Designing a nanobody against a bacterial ABM domain-containing protein

Our target was a bacterial ABM domain-containing protein, or possibly one domain of it. The site was a largely helical surface, with a hydrophobic middle bordered by charged residues. Every structure and binding outcome here was computed, and none was measured.

Target sequence: MIIILARINVRPEKRRELRLTFQAIVEQLRKERGCLRANFYQAAENENEFLVVEEWATHKDTNDHLASDLITVLIGAGSLMVRPPEIMIHTVNNSKKFGSDYQ

Starting nanobody: QVQLQESGGGLVQAGGSLRLSCAASGTLSSNQPMGWYRQAPGKEREFVAAILPGGLLIYADSVKGRFTISRDNAKNTVYLQMNSLKPEDTAVYYCAVLPGFDISVDAVLYWGQGTQVTVSS

Co-folded model of the target and the binder:
């Protein structure tokens, strides 16, 4: 399983534009092969900080996503941001749901 | 130089539908971001819908699910299909050329002349 985290800092006057754009992006991501989950979150501590969380089934599906037009859209949306987004890609070797061992 | 001409406005009863058209003339790329805005009497001009780079479609929260923006590049025309119209949708509707992802009113490159939409209760 692959997790992608994109950390975004929006220009305050462009916050609505960024929200509308990324809402549309995550709706499209959820339709892609191998996308297990895609969500767009706003930080409670700072209304101008956002997190995109993507979960992908395989490295192949992740690589196809990274080569897609959607990554070009993410880069192009940089005009709405204070600085370029920080994108981290994590390979998950093991996952355990909290409390699953308690039965 | 780009000129935009809206058409398709008019009077319609609440719950009804209208389709707006925006014909572009001059040198305009088929991939140019385009949008629709509206201005009700006594209010500021506000964003309605846009076609952004990559073909990404975005909508204002107040119209999402009711309005659909589309483009016919062969006709150099952008459309706004407006369904389930409400009296609150009454406004002059403007077609706009956008620079990219910035949809703020002050970022608009070219405005159309506007078409009146009136929704009666």
């Amino acid at each position: 399983m692959i997790i992608i985290l994109a950390r975004i800092n929006v220009r305050p006057e462009k916050r609505r534009e960024l929200r509308l754009t990324f809402q549309a992006i995550v709706e499209q991501l959820r339709k892609e092969r191998g996308c297990l989950r895609a969500n767009f979150y706003q930080a409670a501590e700072n209304e101008n900080e956002f997190l995109v969380v993507e979960e992908w089934a395989t490295h192949k599906d992740t690589n196809d996503h990274l080569a897609s037009d959607l990554i070009t859209v993410l880069i192009g949306a940089g005009s709405l941001m204070v600085r370029p987004p920080e994108i981290m890609i994590h390979t998950v070797n093991n996952s355990k749901k909290f409390g699953s061992d308690y039965q | 130089q780009v000129q935009l001409q809206e058409s398709g406005g008019g009077l319609v009863q609440a719950g009804g539908s209208l389709r707006l058209s925006c014909a572009a003339s001059g040198t305009l790329s088929s991939n140019q971001p385009m949008g629709w805005y509206r201005q009700a009497p006594g209010k500021e001009r506000e964003f309605v819908a846009a076609i952004l780079p990559g073909g990404l479609l975005i909508y204002a929260d107040s119209v999402k699910g009711r309005f659909t923006i589309s483009r016919d590049n062969a006709k150099n025309t952008v459309y706004l299909q407006m369904n389930s119209l409400k009296p609150e949708d009454t406004a002059v509707y403007y077609c706009a050329v956008l620079p990219g992802f910035d949809i703020s009113v002050d970022a608009v490159l070219y405005w159309g002349q506007g078409t009146q939409v009136t929704v009666s209760s």

Numbering runs sequentially along each chain, with no antibody scheme. In the starting model, the binder's framework set F47 against target L20, while its D61 and K64 formed salt bridges with target R19 and E27. The CDR2 loop contributed L56 and I58, and CDR3 contributed F101 through S104.

A script chose the replacements. Each variant was built on and compared with the best design so far, which we will call the reference.

1. P53A/D106P came out behind the starting design in the prediction. In CDR2, P53 had only grazed target V73, and in CDR3, D106 had no consistent partner. The variant could not be placed reliably on the target. Those sparse contacts explain little, though removing one proline and adding another may have reshaped the loops.

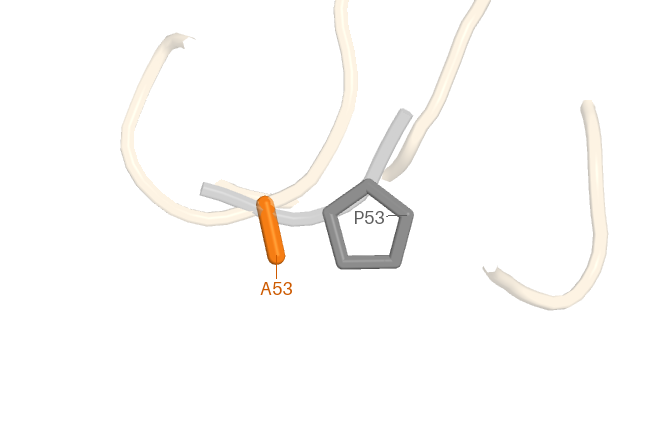
P53A is shown with the old side chain gray and the new one orange; target residues, blue in other close-ups, are too distant to be drawn. The close-ups each come from a single predicted structure, whose polar contacts are dashed; the discussion ignores those that don't recur across predictions.

2. With F101N, in CDR3, predicted affinity rose sharply, and the variant became the reference. The phenylalanine had lain across target T21, V73, G76, A77 and L80, whereas the smaller, polar asparagine kept only V73 and G76. Elsewhere, binder L56 gained target V73 and binder I58 gained target T21. Binder D102 stopped leaning on target K14, hydrogen-bonded to S79 and escaped the like charge of E17. The bulky ring may have kept the rest of the interface from settling.

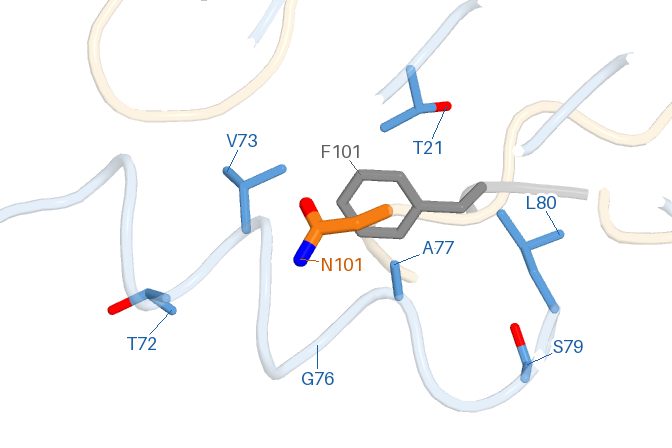
F101N is shown among target T21, T72, V73, G76, A77, S79 and L80.

3. L57Q, in CDR2, was predicted to be harmless but no improvement, so the reference stood. Leucine and glutamine alike only brushed target A24, which suggests that there was little hydrophobic contact to lose.

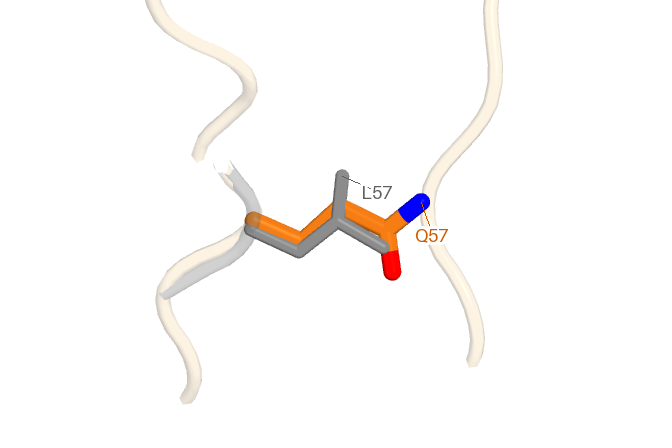
L57Q appears with no target residue near enough to draw.

4. S104K, in CDR3, was predicted to weaken binding greatly. The serine had rested against target K14 and hydrogen-bonded to it. With lysine there, no dependable complex emerged. A long, positive side chain beside a target lysine would plausibly bring both crowding and repulsion.

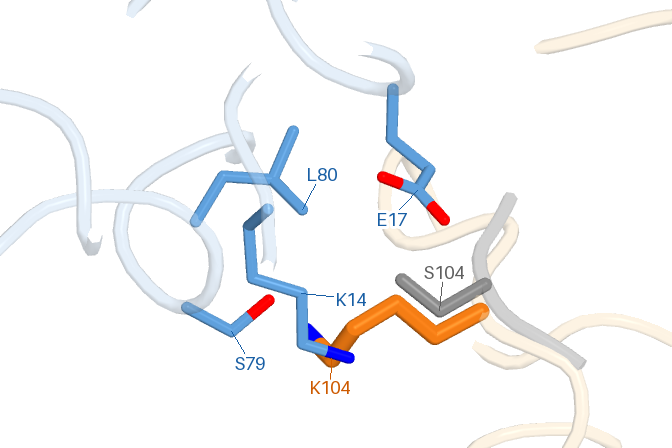
S104K is laid onto the reference pose beside target K14, E17, S79 and L80.

5. Predicted affinity fell steeply with D102S. This CDR3 aspartate had hydrogen-bonded to target S79 and touched L80, while serine bonded to target E17 instead. Binder I103 gained a backbone hydrogen bond to E17, but binder N101 lost target V73. Target K14 also lost its packing with binder S104 and the salt bridge it had by now formed with binder D106. The aspartate seemed to position much of the loop.

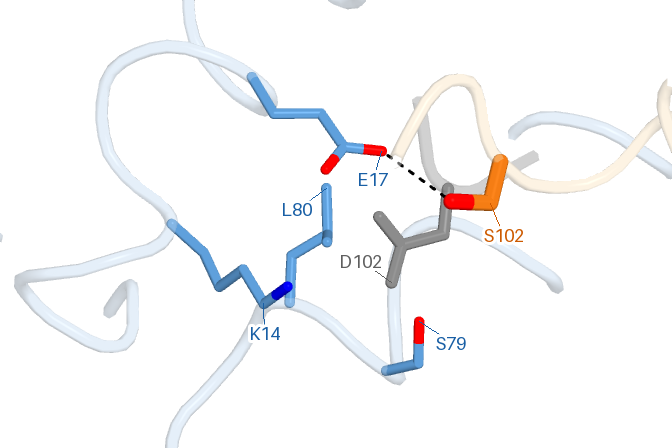
D102S is shown with target K14, E17, S79 and L80.

6. L57G/Y59S, both in CDR2, came out far behind in the prediction. Before and after, these positions merely skimmed target A24 and L20, respectively. Binder N101 gained contact with target A77 and a hydrogen bond to the V73 backbone, but binder I58 lost target L20 and T21. Binder D102 gave up its bond to target S79 and approached the negative E17. One or both of the larger side chains may have supported the binder's own shape.

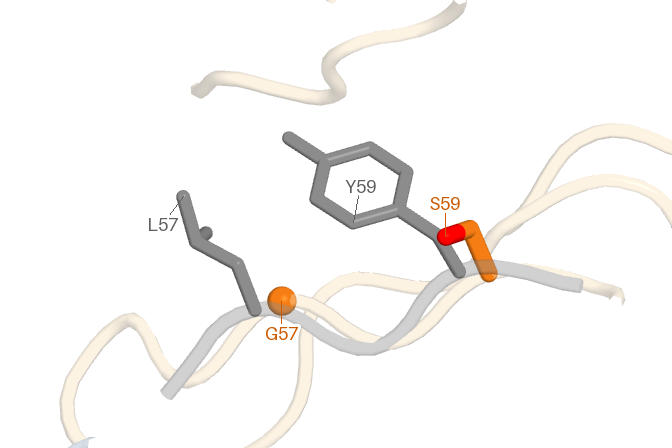
L57G/Y59S is shown with no target residue within drawing distance.

7. P53Y/I103E was predicted to be very harmful. In the reference, binder P53 sat against target D69 and V73, and binder I103 against target E17 and L20. The variant's placement was uncertain. Glutamate would put a negative charge between an acid and a leucine, and tyrosine might crowd CDR2, but we cannot separate their effects.

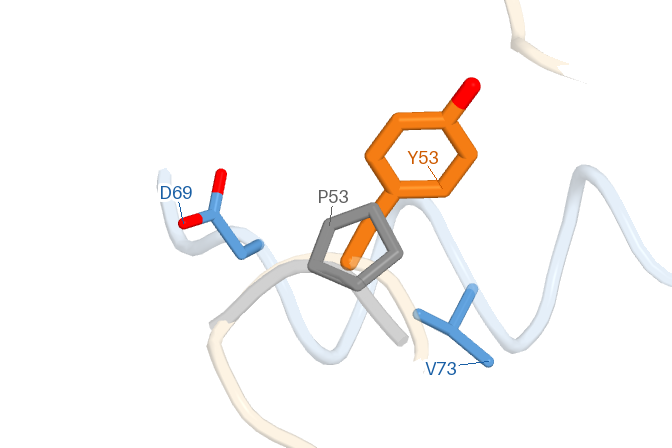
P53Y is overlaid on the reference pose near target D69 and V73.

8. For L56N/D106I, predicted affinity dropped a long way. Binder L56 had nestled among target A24, I25, L70 and V73, and binder D106 had paired with target K14. No trustworthy arrangement was found for the variant. Asparagine is a poor match for a hydrophobic patch and isoleucine cannot form a salt bridge, so either could have been responsible.

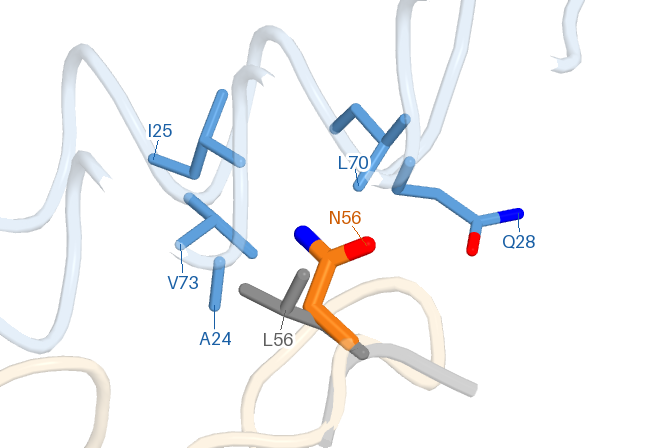
L56N is laid onto the reference pose among target A24, I25, Q28, L70 and V73.

9. P53R/L57G was predicted to weaken binding. Arginine kept the proline's contact with target D69, without forming a salt bridge, and exchanged V73 for T72. Position 57 still only grazed target A24, while binder L56 lost target V73. A looser hold on that valine may explain the result, though neither replacement was tested alone.

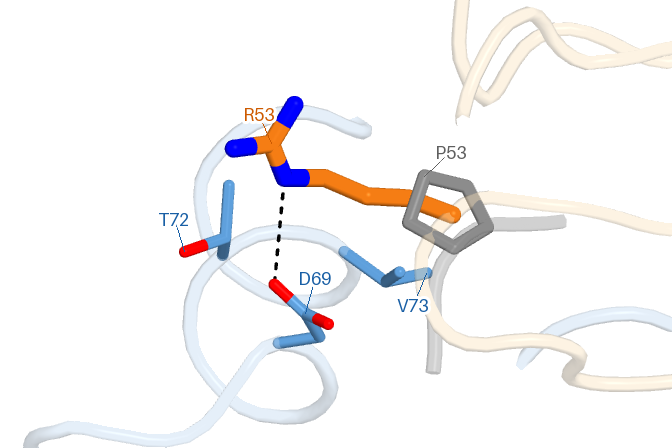
P53R is shown beside target D69, T72 and V73.

10. The prediction put G54H/D106Y far behind the reference. G54, in CDR2, had made a backbone hydrogen bond to target D69, and binder D106 had its salt bridge to target K14. The new contacts could not be read with confidence. Histidine may have strained a backbone shape suited to glycine, and tyrosine removed the charge facing the lysine.

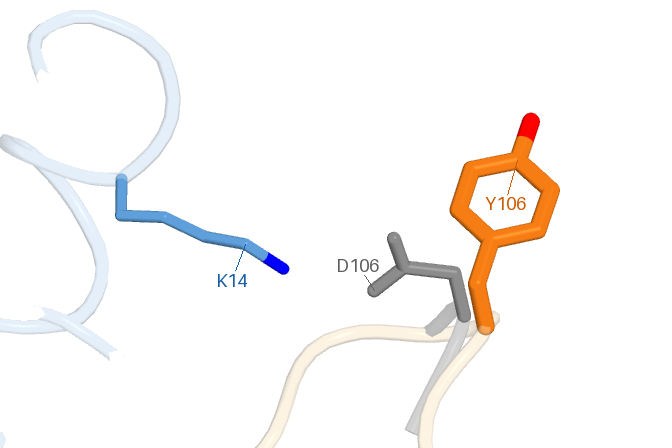
D106Y is superimposed on the reference pose next to target K14.

11. D102Y/D106W brought a large fall in predicted affinity. Binder D102 had engaged target S79 and L80, and binder D106 had engaged target K14. With both acids turned into bulky aromatics, the model settled on no convincing complex. This edge of the site probably suited compact, negative side chains better.

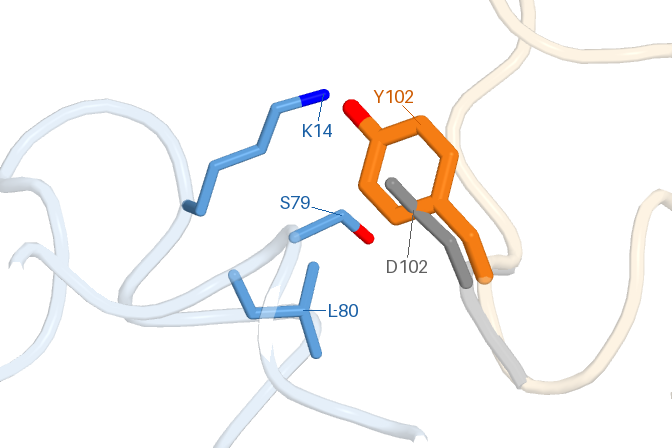
D102Y is laid onto the reference pose with target K14, S79 and L80.

12. I58V/P99R was predicted to be helpful, and both replacements joined F101N in the reference. In CDR2, the shorter valine met target L20, T21 and A24 just as isoleucine had. In CDR3, neither proline nor arginine at position 99 had a lasting target contact. The contacts do not explain the gain or tell us which replacement supplied it.

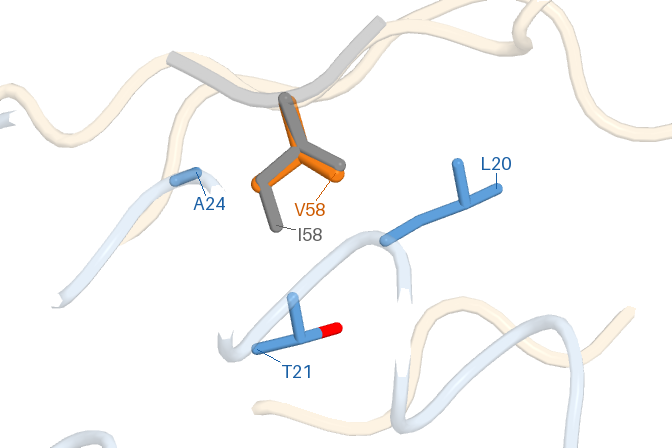
I58V is shown against target L20, T21 and A24.

13. With L52I, in CDR2, predicted affinity fell. Leucine had pressed against target V73, whereas isoleucine only brushed T21 and V73, and binder P53 and L56 lost their packing against V73 too. Since the two side chains are isomers, shape was the likely cause: branching nearer the backbone may have shifted the loop off the valine.

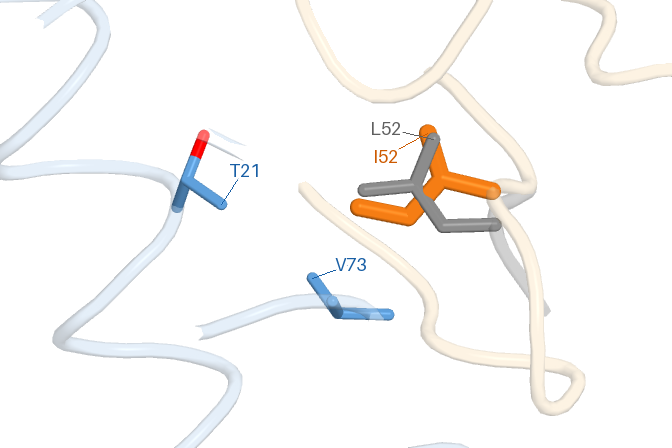
L52I appears with target T21 and V73.

14. Y59P/S104N was predicted to weaken binding severely. Position 59 stayed at the fringe of target L20. Serine 104 had touched target K14 and E17 and hydrogen-bonded to K14, but asparagine touched and bonded to E17 alone. Binder D102 also lost its bond to target S79. CDR3 may have been drawn out of place, though the proline could equally have distorted CDR2.

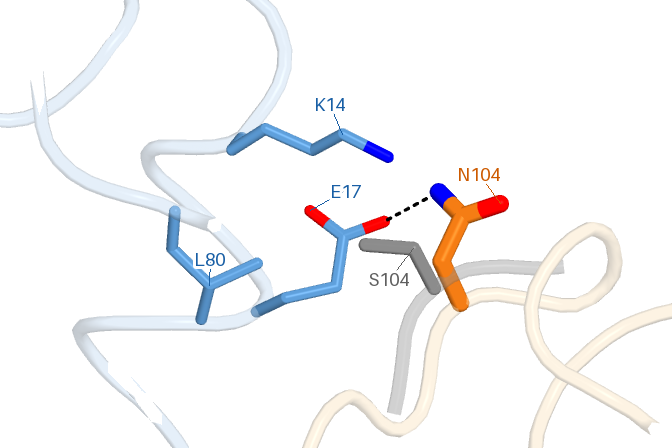
S104N is shown with target K14, E17 and L80.

15. N101L/S104Y finished far behind in the prediction. Binder N101 had rested on target V73, and binder S104 had fitted against target K14 and E17. The variant's binding geometry was unresolved. Tyrosine may have been too large for the serine's place, but a cost from the leucine cannot be excluded.

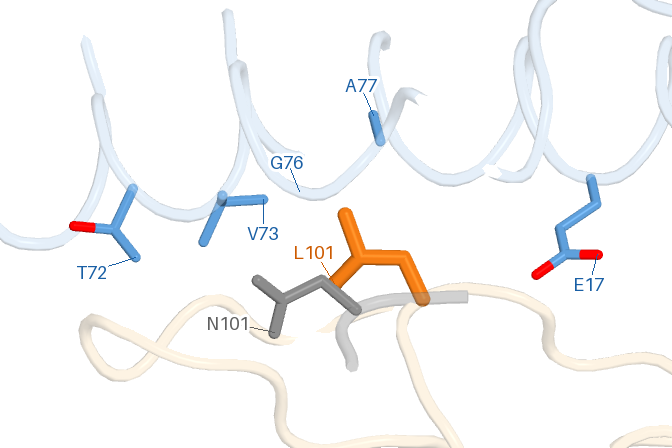
N101L is shown among target E17, T72, V73, G76 and A77.

16. P53S/L56K was predicted to be highly harmful. Binder P53 had contacted target V73, while binder L56 had lain among target A24, I25, Q28, L70 and V73. The variant could not be positioned with any certainty. Burying a lysine's charge in that mostly hydrophobic patch seemed the likelier problem, although this pair alone could not establish it.

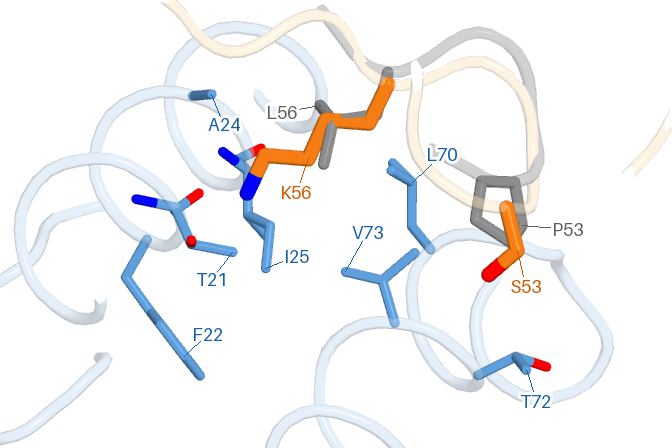
P53S/L56K is overlaid on the reference pose with target T21, F22, A24, I25, L70, T72 and V73.

17. Predicted affinity fell heavily for G54S/L56S. Binder G54 had only lightly touched target D69 in this reference, while binder L56 filled the patch around target I25 and L70. There was no reliable model of the new contacts. Serine was probably too small and polar to stand in for leucine, and losing glycine's flexibility may have added to the cost.

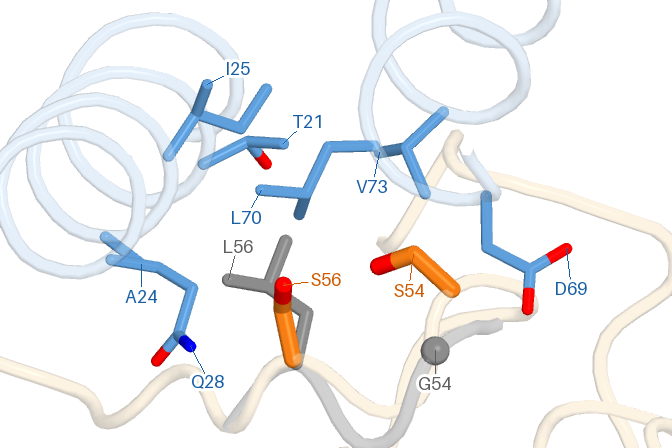
G54S/L56S is laid onto the reference pose with target T21, A24, I25, Q28, D69, L70 and V73.

18. P53S/A107E came out ahead in the prediction and became the reference. Serine traded the proline's packing against target V73 for glancing contacts with D69, T72 and V73. In CDR3, A107 had lacked a regular partner, and glutamate just reached target K14 and S79. Binder N101 gained contact with target G76 and A77, plus a backbone-to-backbone hydrogen bond with G76, while binder S104 lost its hydrogen bond to target K14. The closer fit of N101 or the extra negative charge near K14 may have helped, but neither replacement can take sole credit. The result also pointed to L56K as the main liability in variant 16.

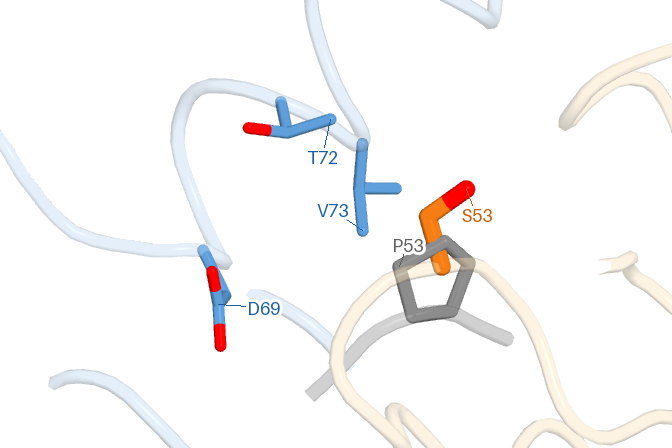
P53S is shown near target D69, T72 and V73.

The best design overall therefore carried P53S/I58V/P99R/F101N/A107E. It came out far ahead of the start in the prediction, with a confidently modelled interface.

Final nanobody: QVQLQESGGGLVQAGGSLRLSCAASGTLSSNQPMGWYRQAPGKEREFVAAILSGGLLVYADSVKGRFTISRDNAKNTVYLQMNSLKPEDTAVYYCAVLRGNDISVDEVLYWGQGTQVTVSS

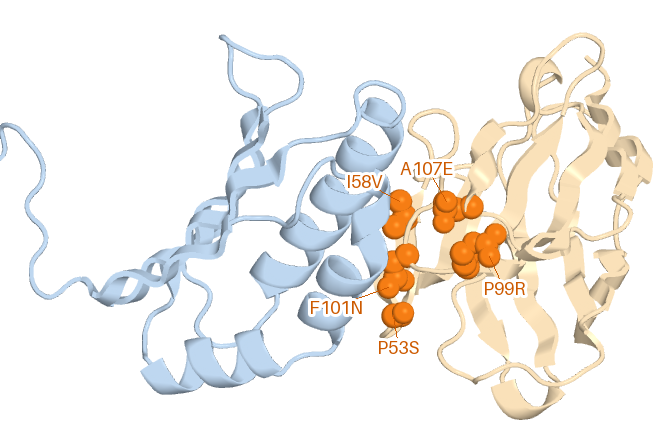
The whole final complex shows the target in pale blue and the binder in pale orange, with side chains that differ from the start as orange spheres.

So what did this target want from a binder? In the middle of the site, the predictions favored well-fitted aliphatic side chains from CDR2: L56 against target A24, I25, L70 and V73, leucine over isoleucine at 52, and valine or isoleucine at 58 against target L20 and T21. Framework F47, D61 and K64 still met target L20, R19 and E27 at the end, though they were never varied.

In CDR3, the predictions favored asparagine over phenylalanine at 101, close against target V73, G76 and A77. They favored acids around target K14, with binder D102 and D106 forming salt bridges to it and D102 also bonding to target S79. Between them sat a hydrophobic I103, against target E17 and L20, and a small S104, whose size may have mattered more than its hydrogen bond.

The clearest things to avoid, because they were tested singly, were serine at 102, lysine at 104 and isoleucine at 52. Paired replacements also argued, less directly, against polar residues at 56, glycine at 57, an acid at 103, bulk at 53 or 104, and the loss of G54, Y59 or D106. Overall, the predictions favored side chains that let both loops sit well on the target, even when that meant a smaller residue touching less of it.